The target is the chromosomal replication initiator DnaA C-terminal domain-containing protein from Planctomycetota.

Target sequence: MLGVPVTLELARESLADLVRSSSRSLRLADVEKAVCKAFGLGTDDLQNSRRSRAVNHPRMLAMYLARKHTGAALTEIGRYFGRRSHSTVIAAEKAVRKWMATQADVVLADATWDVEQAIRHVEDVLRAG

Starting nanobody, numbered sequentially along the chain: QVKLEESGGGSVQAGGSLRLSCAASGHTFSNYYMGWFRQVPGKEREGVARIIVSDGSTWYADSVRDRFTISQDNAKNTVYLQMNSLKLEDTAIYYCTLYKVPRGPFTTKTFVWGQGTQVTVSS

The predicted pose of the binder on its target:
């Protein structure tokens, strides 16, 4: 009896098509709204170019989640979140990954969070909306 | 009070495999992590792999992704770390840990640590 290993690739393609036709793709604005809602930030806090402590870590988290959940290019993500370069987005992604590896506590909007629980919190908001 | 019993360490040649286990005894919390950190003497501990026991969600360090697999047996309150394709840089003391974190803002985390298990990979 012969298996058909190519069916996995075909199934992936079919599933991707179904997802595209039955739901809309997540955009940078969706990630922004979820982060702002999750941590009580204002509507412009993640897009302005100001470098404040209150929004620096939430912005880094937004960049990380944009990389994880959207198809946006690095330069597009940087432009959207505070007019940053693509190298800033790469650095934010690395920082978030390091926080997870070291179980670091992260200050988000003046409150301390476990980074993995903060990510899950935002992802729950994304799924709801 | 929760205690952790670790087993499965030892020496192996590069490319080989080992399986670590960690059994939690005592009452455990709902919604907690179990997993491993490792430490090379003179360096800080680093996370290796962990699992959220309540829903099975896993996390792996980039250096071990696709080589290590964490799994659980909830009936025995035990987690396992299958370590395949071992490299020299995997040599370390591996510490099982169990910890609870709040689902929101917090002031402290609480960790329970095992005694540590030596893993040595030789060429």

All structures and binding outcomes described here come from computational prediction and have not been measured.

The first design changes the binder's arginine 50 to histidine and aspartate 55 to glutamine, both in CDR2. Arg50 forms a salt bridge with the target's Glu116, hydrogen-bonds to the Met100 backbone and rests against Gln103, while Asp55 pairs with the target's Arg120. Predicted binding is much weaker, and the starting nanobody remains the incumbent. No reliable pose emerges. Losing two charge pairs is a plausible cause, though the edits cannot be judged separately.

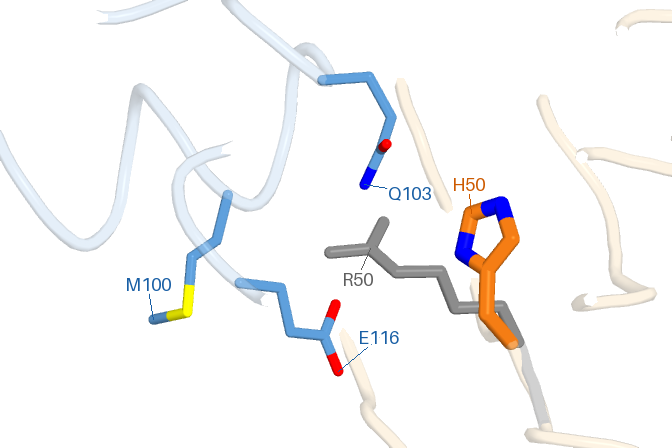
Arginine 50 to histidine, overlaid on the incumbent's pose near Met100, Gln103 and Glu116, with the old side chain gray, the new one orange and target residues blue. In every panel, a dashed line is a polar contact in that particular model; a bond that most other predictions lack is treated as absent in the text.

In CDR3, phenylalanine 106 to alanine is combined with lysine 109 to histidine. Phe106 lies against the target's Asp105, Thr112, Trp113 and Asp114 and shares a backbone hydrogen bond with Thr112. Lys109 forms salt bridges with Asp105 and Asp114 and bonds to the Gln103 backbone. The pair greatly weakens predicted binding and leaves the pose uncertain. Histidine, short and mostly neutral, probably cannot span the two aspartates, but the lost phenyl ring may also contribute.

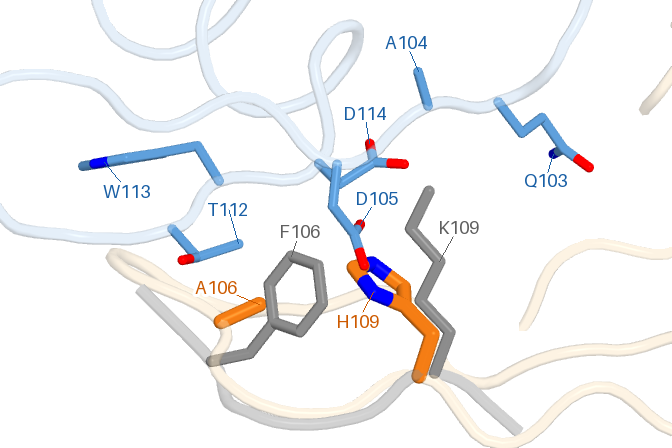
Lysine 109 to histidine and phenylalanine 106 to alanine, with the target's Asp105, Thr112, Trp113 and Asp114.

Tyrosine 99 to tryptophan alters a CDR3 residue that touches and hydrogen-bonds to the target's Gln103. Predicted binding is weaker. The model cannot place this design with confidence, perhaps because the larger ring crowds the space around Gln103.

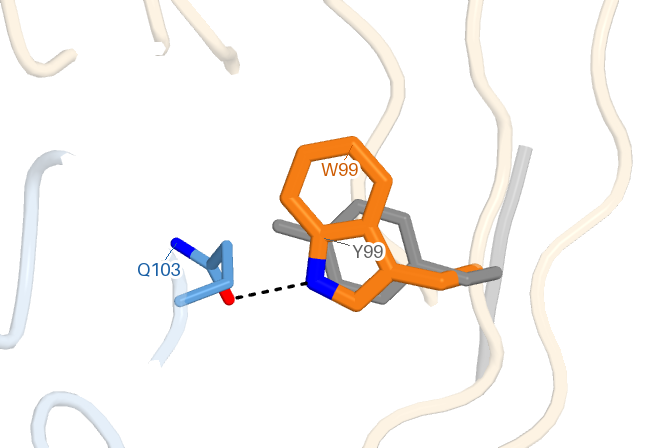
Tryptophan in place of tyrosine 99, beside the target's Gln103.

Another design takes tryptophan 59 to tyrosine in CDR2, where the indole covers the target's helical Met100 and Ala101. Binding is predicted to weaken, and no dependable pose is found. A smaller ring bearing a hydroxyl probably covers this nonpolar patch less well.

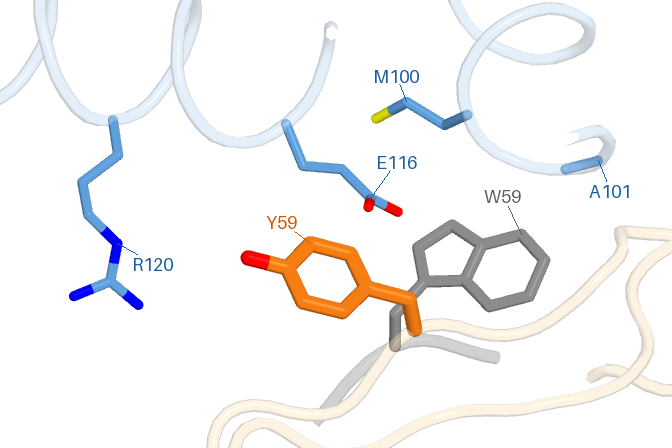
Tryptophan 59 to tyrosine, with the target's Met100, Ala101, Glu116 and Arg120.

Tyrosine 33 to tryptophan comes with arginine 50 to leucine. Tyr33, in CDR1, leans on the target's Glu116 and hydrogen-bonds to Gln117, and Arg50 supplies the salt bridge to that same glutamate. The result is far weaker predicted binding, with no settled pose. Leucine cannot pair with an acid and tryptophan has no hydroxyl, so either edit could be responsible.

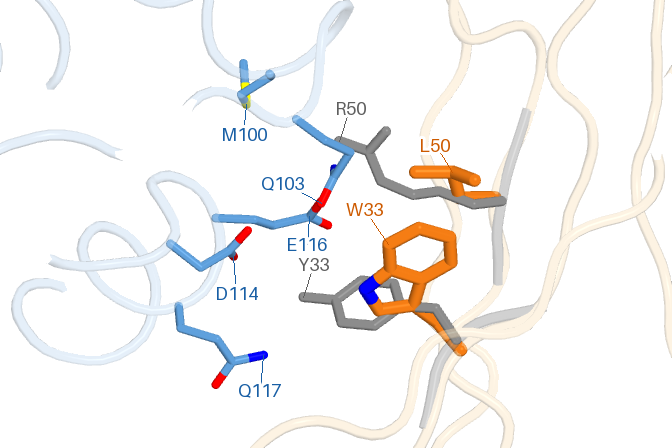
Tyrosine 33 to tryptophan and arginine 50 to leucine, laid onto the incumbent's pose near the target's Gln103, Glu116 and Gln117.

Arginine 50 to proline is made alone, at the residue linking the target's Met100, Gln103 and Glu116. Predicted binding falls sharply, and the placement is unreliable. Proline has neither arginine's reach nor its charge, and it may also distort the nanobody's strand.

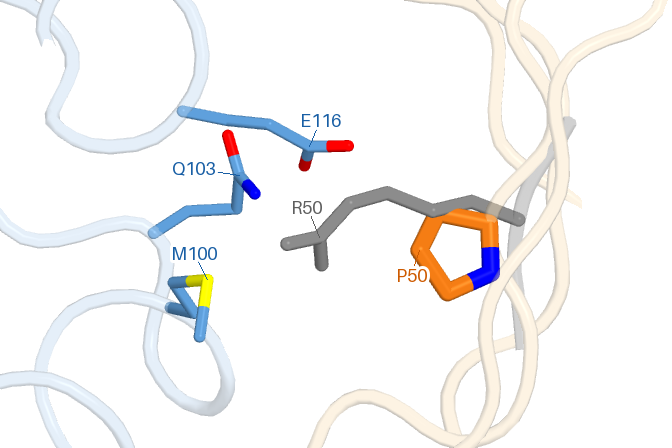
Arginine 50 to proline, superimposed on the incumbent's pose with the target's Met100, Gln103 and Glu116.

Serine 57 to arginine replaces a small CDR2 residue that hydrogen-bonds to the target's Arg120. This design has weaker predicted binding and lacks a trustworthy pose. A long cationic side chain would likely repel Arg120 and compete with it for the binder's Asp55.

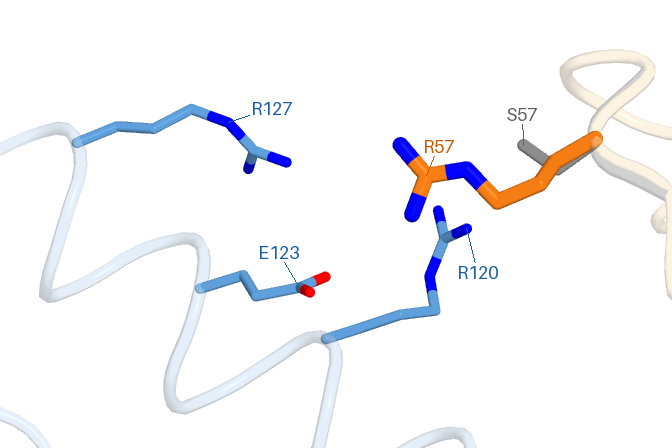
Serine 57 to arginine, overlaid on the incumbent's pose with the target's Arg120, Glu123 and Arg127.

Arginine 50 to asparagine puts an amide where the incumbent reaches the target's Glu116 and Met100 backbone. Predicted binding is much weaker, and the model settles on no clear arrangement. Asparagine can donate hydrogen bonds, so polarity without length and charge seems insufficient.

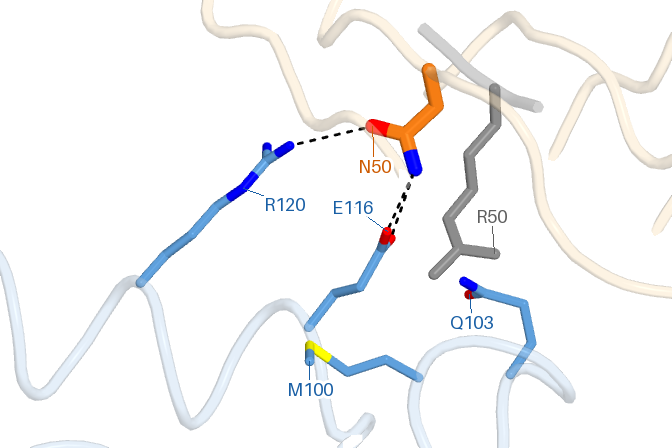
Asparagine replacing arginine 50, with the target's Met100, Gln103, Glu116 and Arg120.

Two CDR3 edits go together, arginine 103 to leucine and proline 105 to arginine. The binder's Arg103 only grazes the target's Gln117, while Pro105 nestles against Ala111 and Trp113 on a target strand. Predicted binding weakens and the pose is unresolved. Trading a rigid ring for a flexible cation may spoil that nonpolar contact, although the leucine's share is unknown.

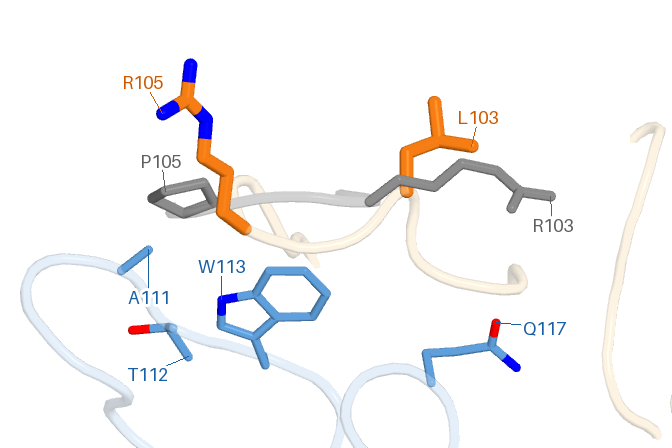
Proline 105 to arginine and arginine 103 to leucine, with the target's Ala111, Thr112, Trp113 and Gln117.

Arginine 50 to methionine swaps in an unbranched side chain at the contact with the target's Met100, Gln103 and Glu116. Binding is predicted to be far weaker, again without a credible pose. Methionine keeps much of the length, which suggests that arginine's charged, hydrogen-bonding tip is what matters.

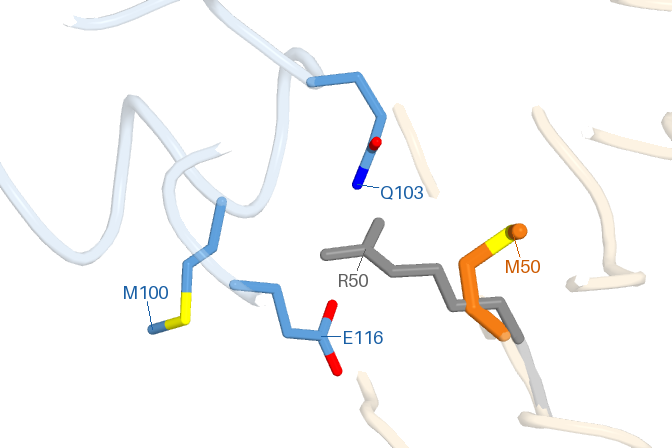
Arginine 50 to methionine, laid onto the incumbent's pose by the target's Met100, Gln103 and Glu116.

Arginine 103 to lysine is paired with phenylalanine 106 to asparagine. The binder's Arg103 brushes the target's Gln117, and Phe106 lies across Asp105 and Thr112 through Asp114. Predicted binding is stronger, and this design becomes the incumbent, carrying both edits forward. Lys103 makes no lasting target contact. Asn106 gives up the ring's packing but touches Ala111, keeps the backbone pairing with Thr112 and adds another hydrogen bond to that residue's backbone. An amide may suit the exposed strand edge better than a phenyl ring, though neither edit is tested alone.

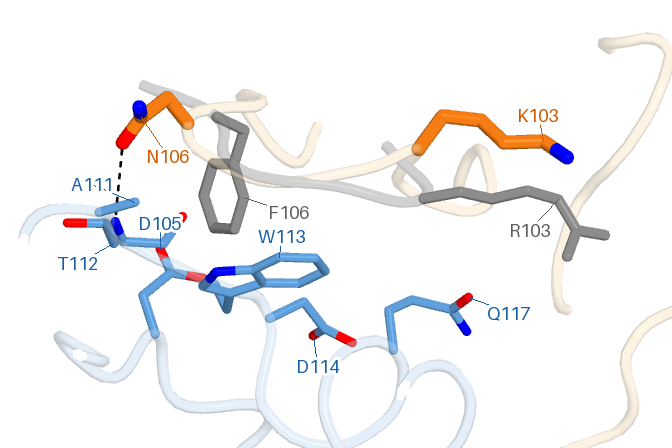
Phenylalanine 106 to asparagine and arginine 103 to lysine, with the target's Asp105, Ala111 through Asp114, and Gln117.

Valine 101 to methionine lengthens a CDR3 side chain that sits against the target's Gln117. Predicted binding is weaker than the incumbent's. The methionine only skims Gln117 and Arg120, and the pose shifts. The binder's Tyr33 loses its bond to Gln117, Tyr99 leaves Gln103 to bond with Asp114, and Arg50 gains packing against Glu116. The longer side chain seems to fit poorly where compact valine sat, unsettling neighbouring contacts.

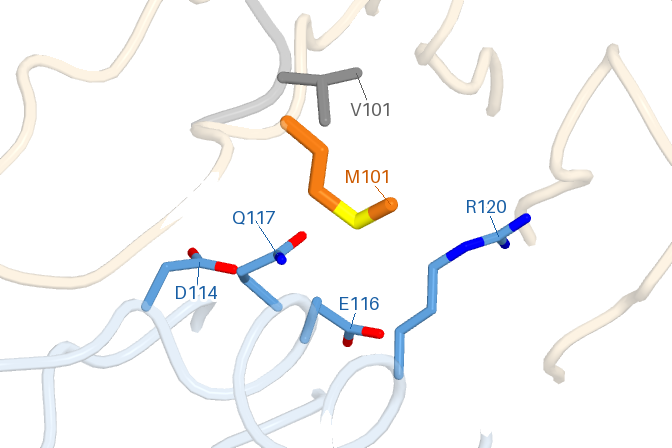
Valine 101 to methionine, with the target's Asp114, Glu116, Gln117 and Arg120.

The next design combines tyrosine 33 to arginine with proline 105 to histidine. Tyr33 contacts the target's Glu116 and Gln117, and Pro105 contacts Ala111 and Trp113. Predicted binding drops steeply, and no convincing pose remains. Arginine might look suited to the nearby acids, but any benefit could be outweighed by losing the tyrosine ring, the proline's fit or both.

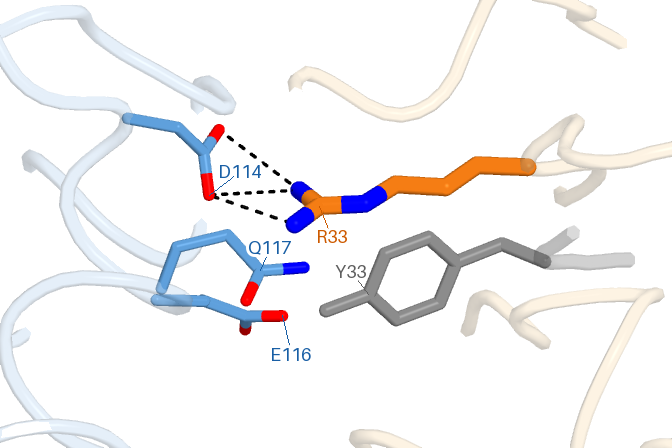
Tyrosine 33 to arginine, with the target's Asp114, Glu116 and Gln117.

Tyrosine 99 to leucine changes the binder residue that rests on the target's Gln103 and hydrogen-bonds to it. Predicted binding strengthens, and the edit is kept in a new incumbent. Leu99 makes only faint contact with Gln103, while the binder's Tyr33 gains a hydrogen bond to the target's Asp114. Since tryptophan here fares worse, a smaller side chain may leave room for its neighbours to settle, which could outweigh the lost bond.

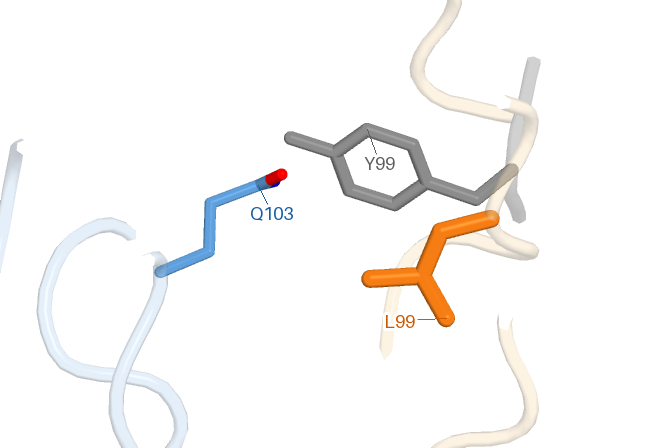
Leucine in place of tyrosine 99, beside the target's Gln103.

Aspartate 55 to isoleucine accompanies valine 101 to proline. The binder's Asp55 forms the salt bridge with the target's Arg120, and Val101 abuts Gln117. This design shows much weaker predicted binding and cannot be positioned reliably. Isoleucine offers Arg120 no countercharge and proline may bend CDR3, but the two effects are not separable.

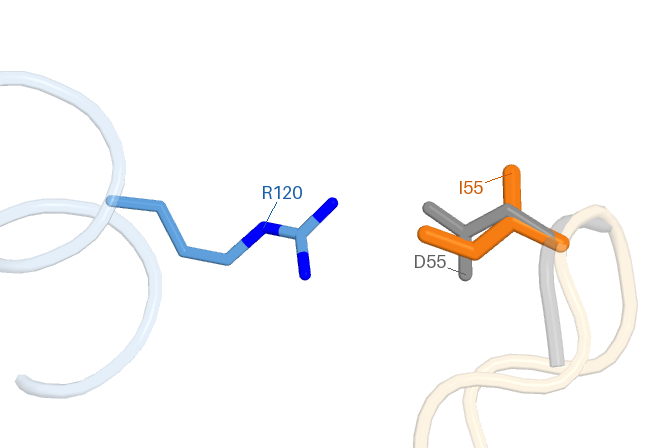
Aspartate 55 to isoleucine, overlaid on the incumbent's pose next to the target's Arg120.

Tyrosine 33 to phenylalanine is made with glycine 104 to arginine. Tyr33 now hydrogen-bonds to the target's Asp114 and Gln117 and leans on Glu116, while Gly104 in CDR3 lightly touches Trp113. Predicted binding is far weaker, with the pose in doubt. Phenylalanine lacks the hydrogen-bonding hydroxyl, and arginine may crowd or strain the loop, so either could explain the loss.

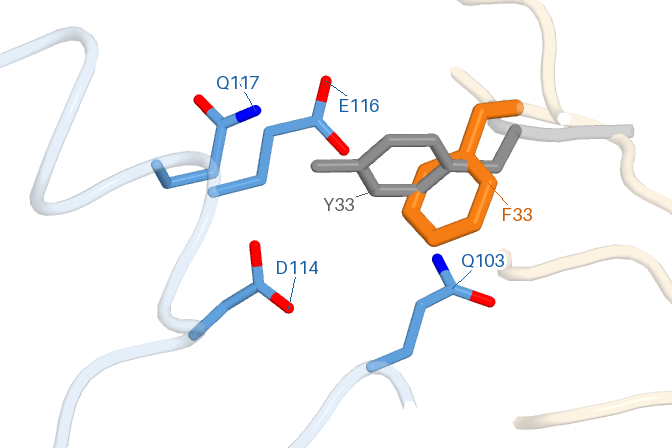
Tyrosine 33 to phenylalanine, superimposed on the incumbent's pose with the target's Gln103, Asp114, Glu116 and Gln117.

The best design overall carries tyrosine 99 to leucine, arginine 103 to lysine and phenylalanine 106 to asparagine. Its predicted binding is much stronger than the starting nanobody's, and its interface is modelled with moderate confidence.

Final sequence: QVKLEESGGGSVQAGGSLRLSCAASGHTFSNYYMGWFRQVPGKEREGVARIIVSDGSTWYADSVRDRFTISQDNAKNTVYLQMNSLKLEDTAIYYCTLLKVPKGPNTTKTFVWGQGTQVTVSS

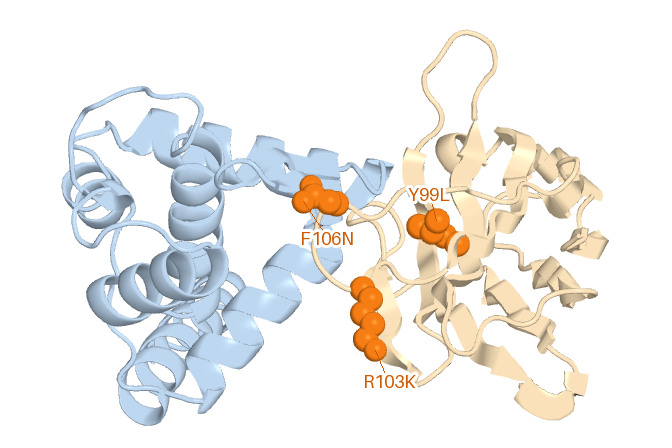
The whole final complex, with the target pale blue, the binder pale orange and the side chains that differ from the start as orange spheres.

The predictions favor a binder that answers this target's charges with side chains of the right reach. The clearest case is the binder's Arg50, which meets Glu116 and the Met100 backbone and tolerates none of the replacements tried. The target's Arg120 is served by an acid at binder position 55 and a small polar residue at 57. Lys109 bridges the target's Asp105 and Asp114, and Tyr33 bonds to Asp114 and Gln117. The evidence for Tyr33, Asp55 and Lys109 rests on contacts and paired edits.

For packing, the predictions favor the binder's broad Trp59 over Met100 and Ala101, compact Val101 against Gln117 and a modest aliphatic residue at position 99. Along the target's strand, Pro105 against Ala111 and Trp113 and Asn106 bonded to the Thr112 backbone appear suitable, though neither is isolated. The framework adds contacts that no edit probes, with Phe37 on the target's Thr102 and Gln103, Glu44 paired with Lys98, and Gly47 bonded to the Ala101 backbone. The predictions argue against removing the charge at binder position 50, placing a cation at 57, shrinking the ring at 59 or adding bulk at 99 or 101.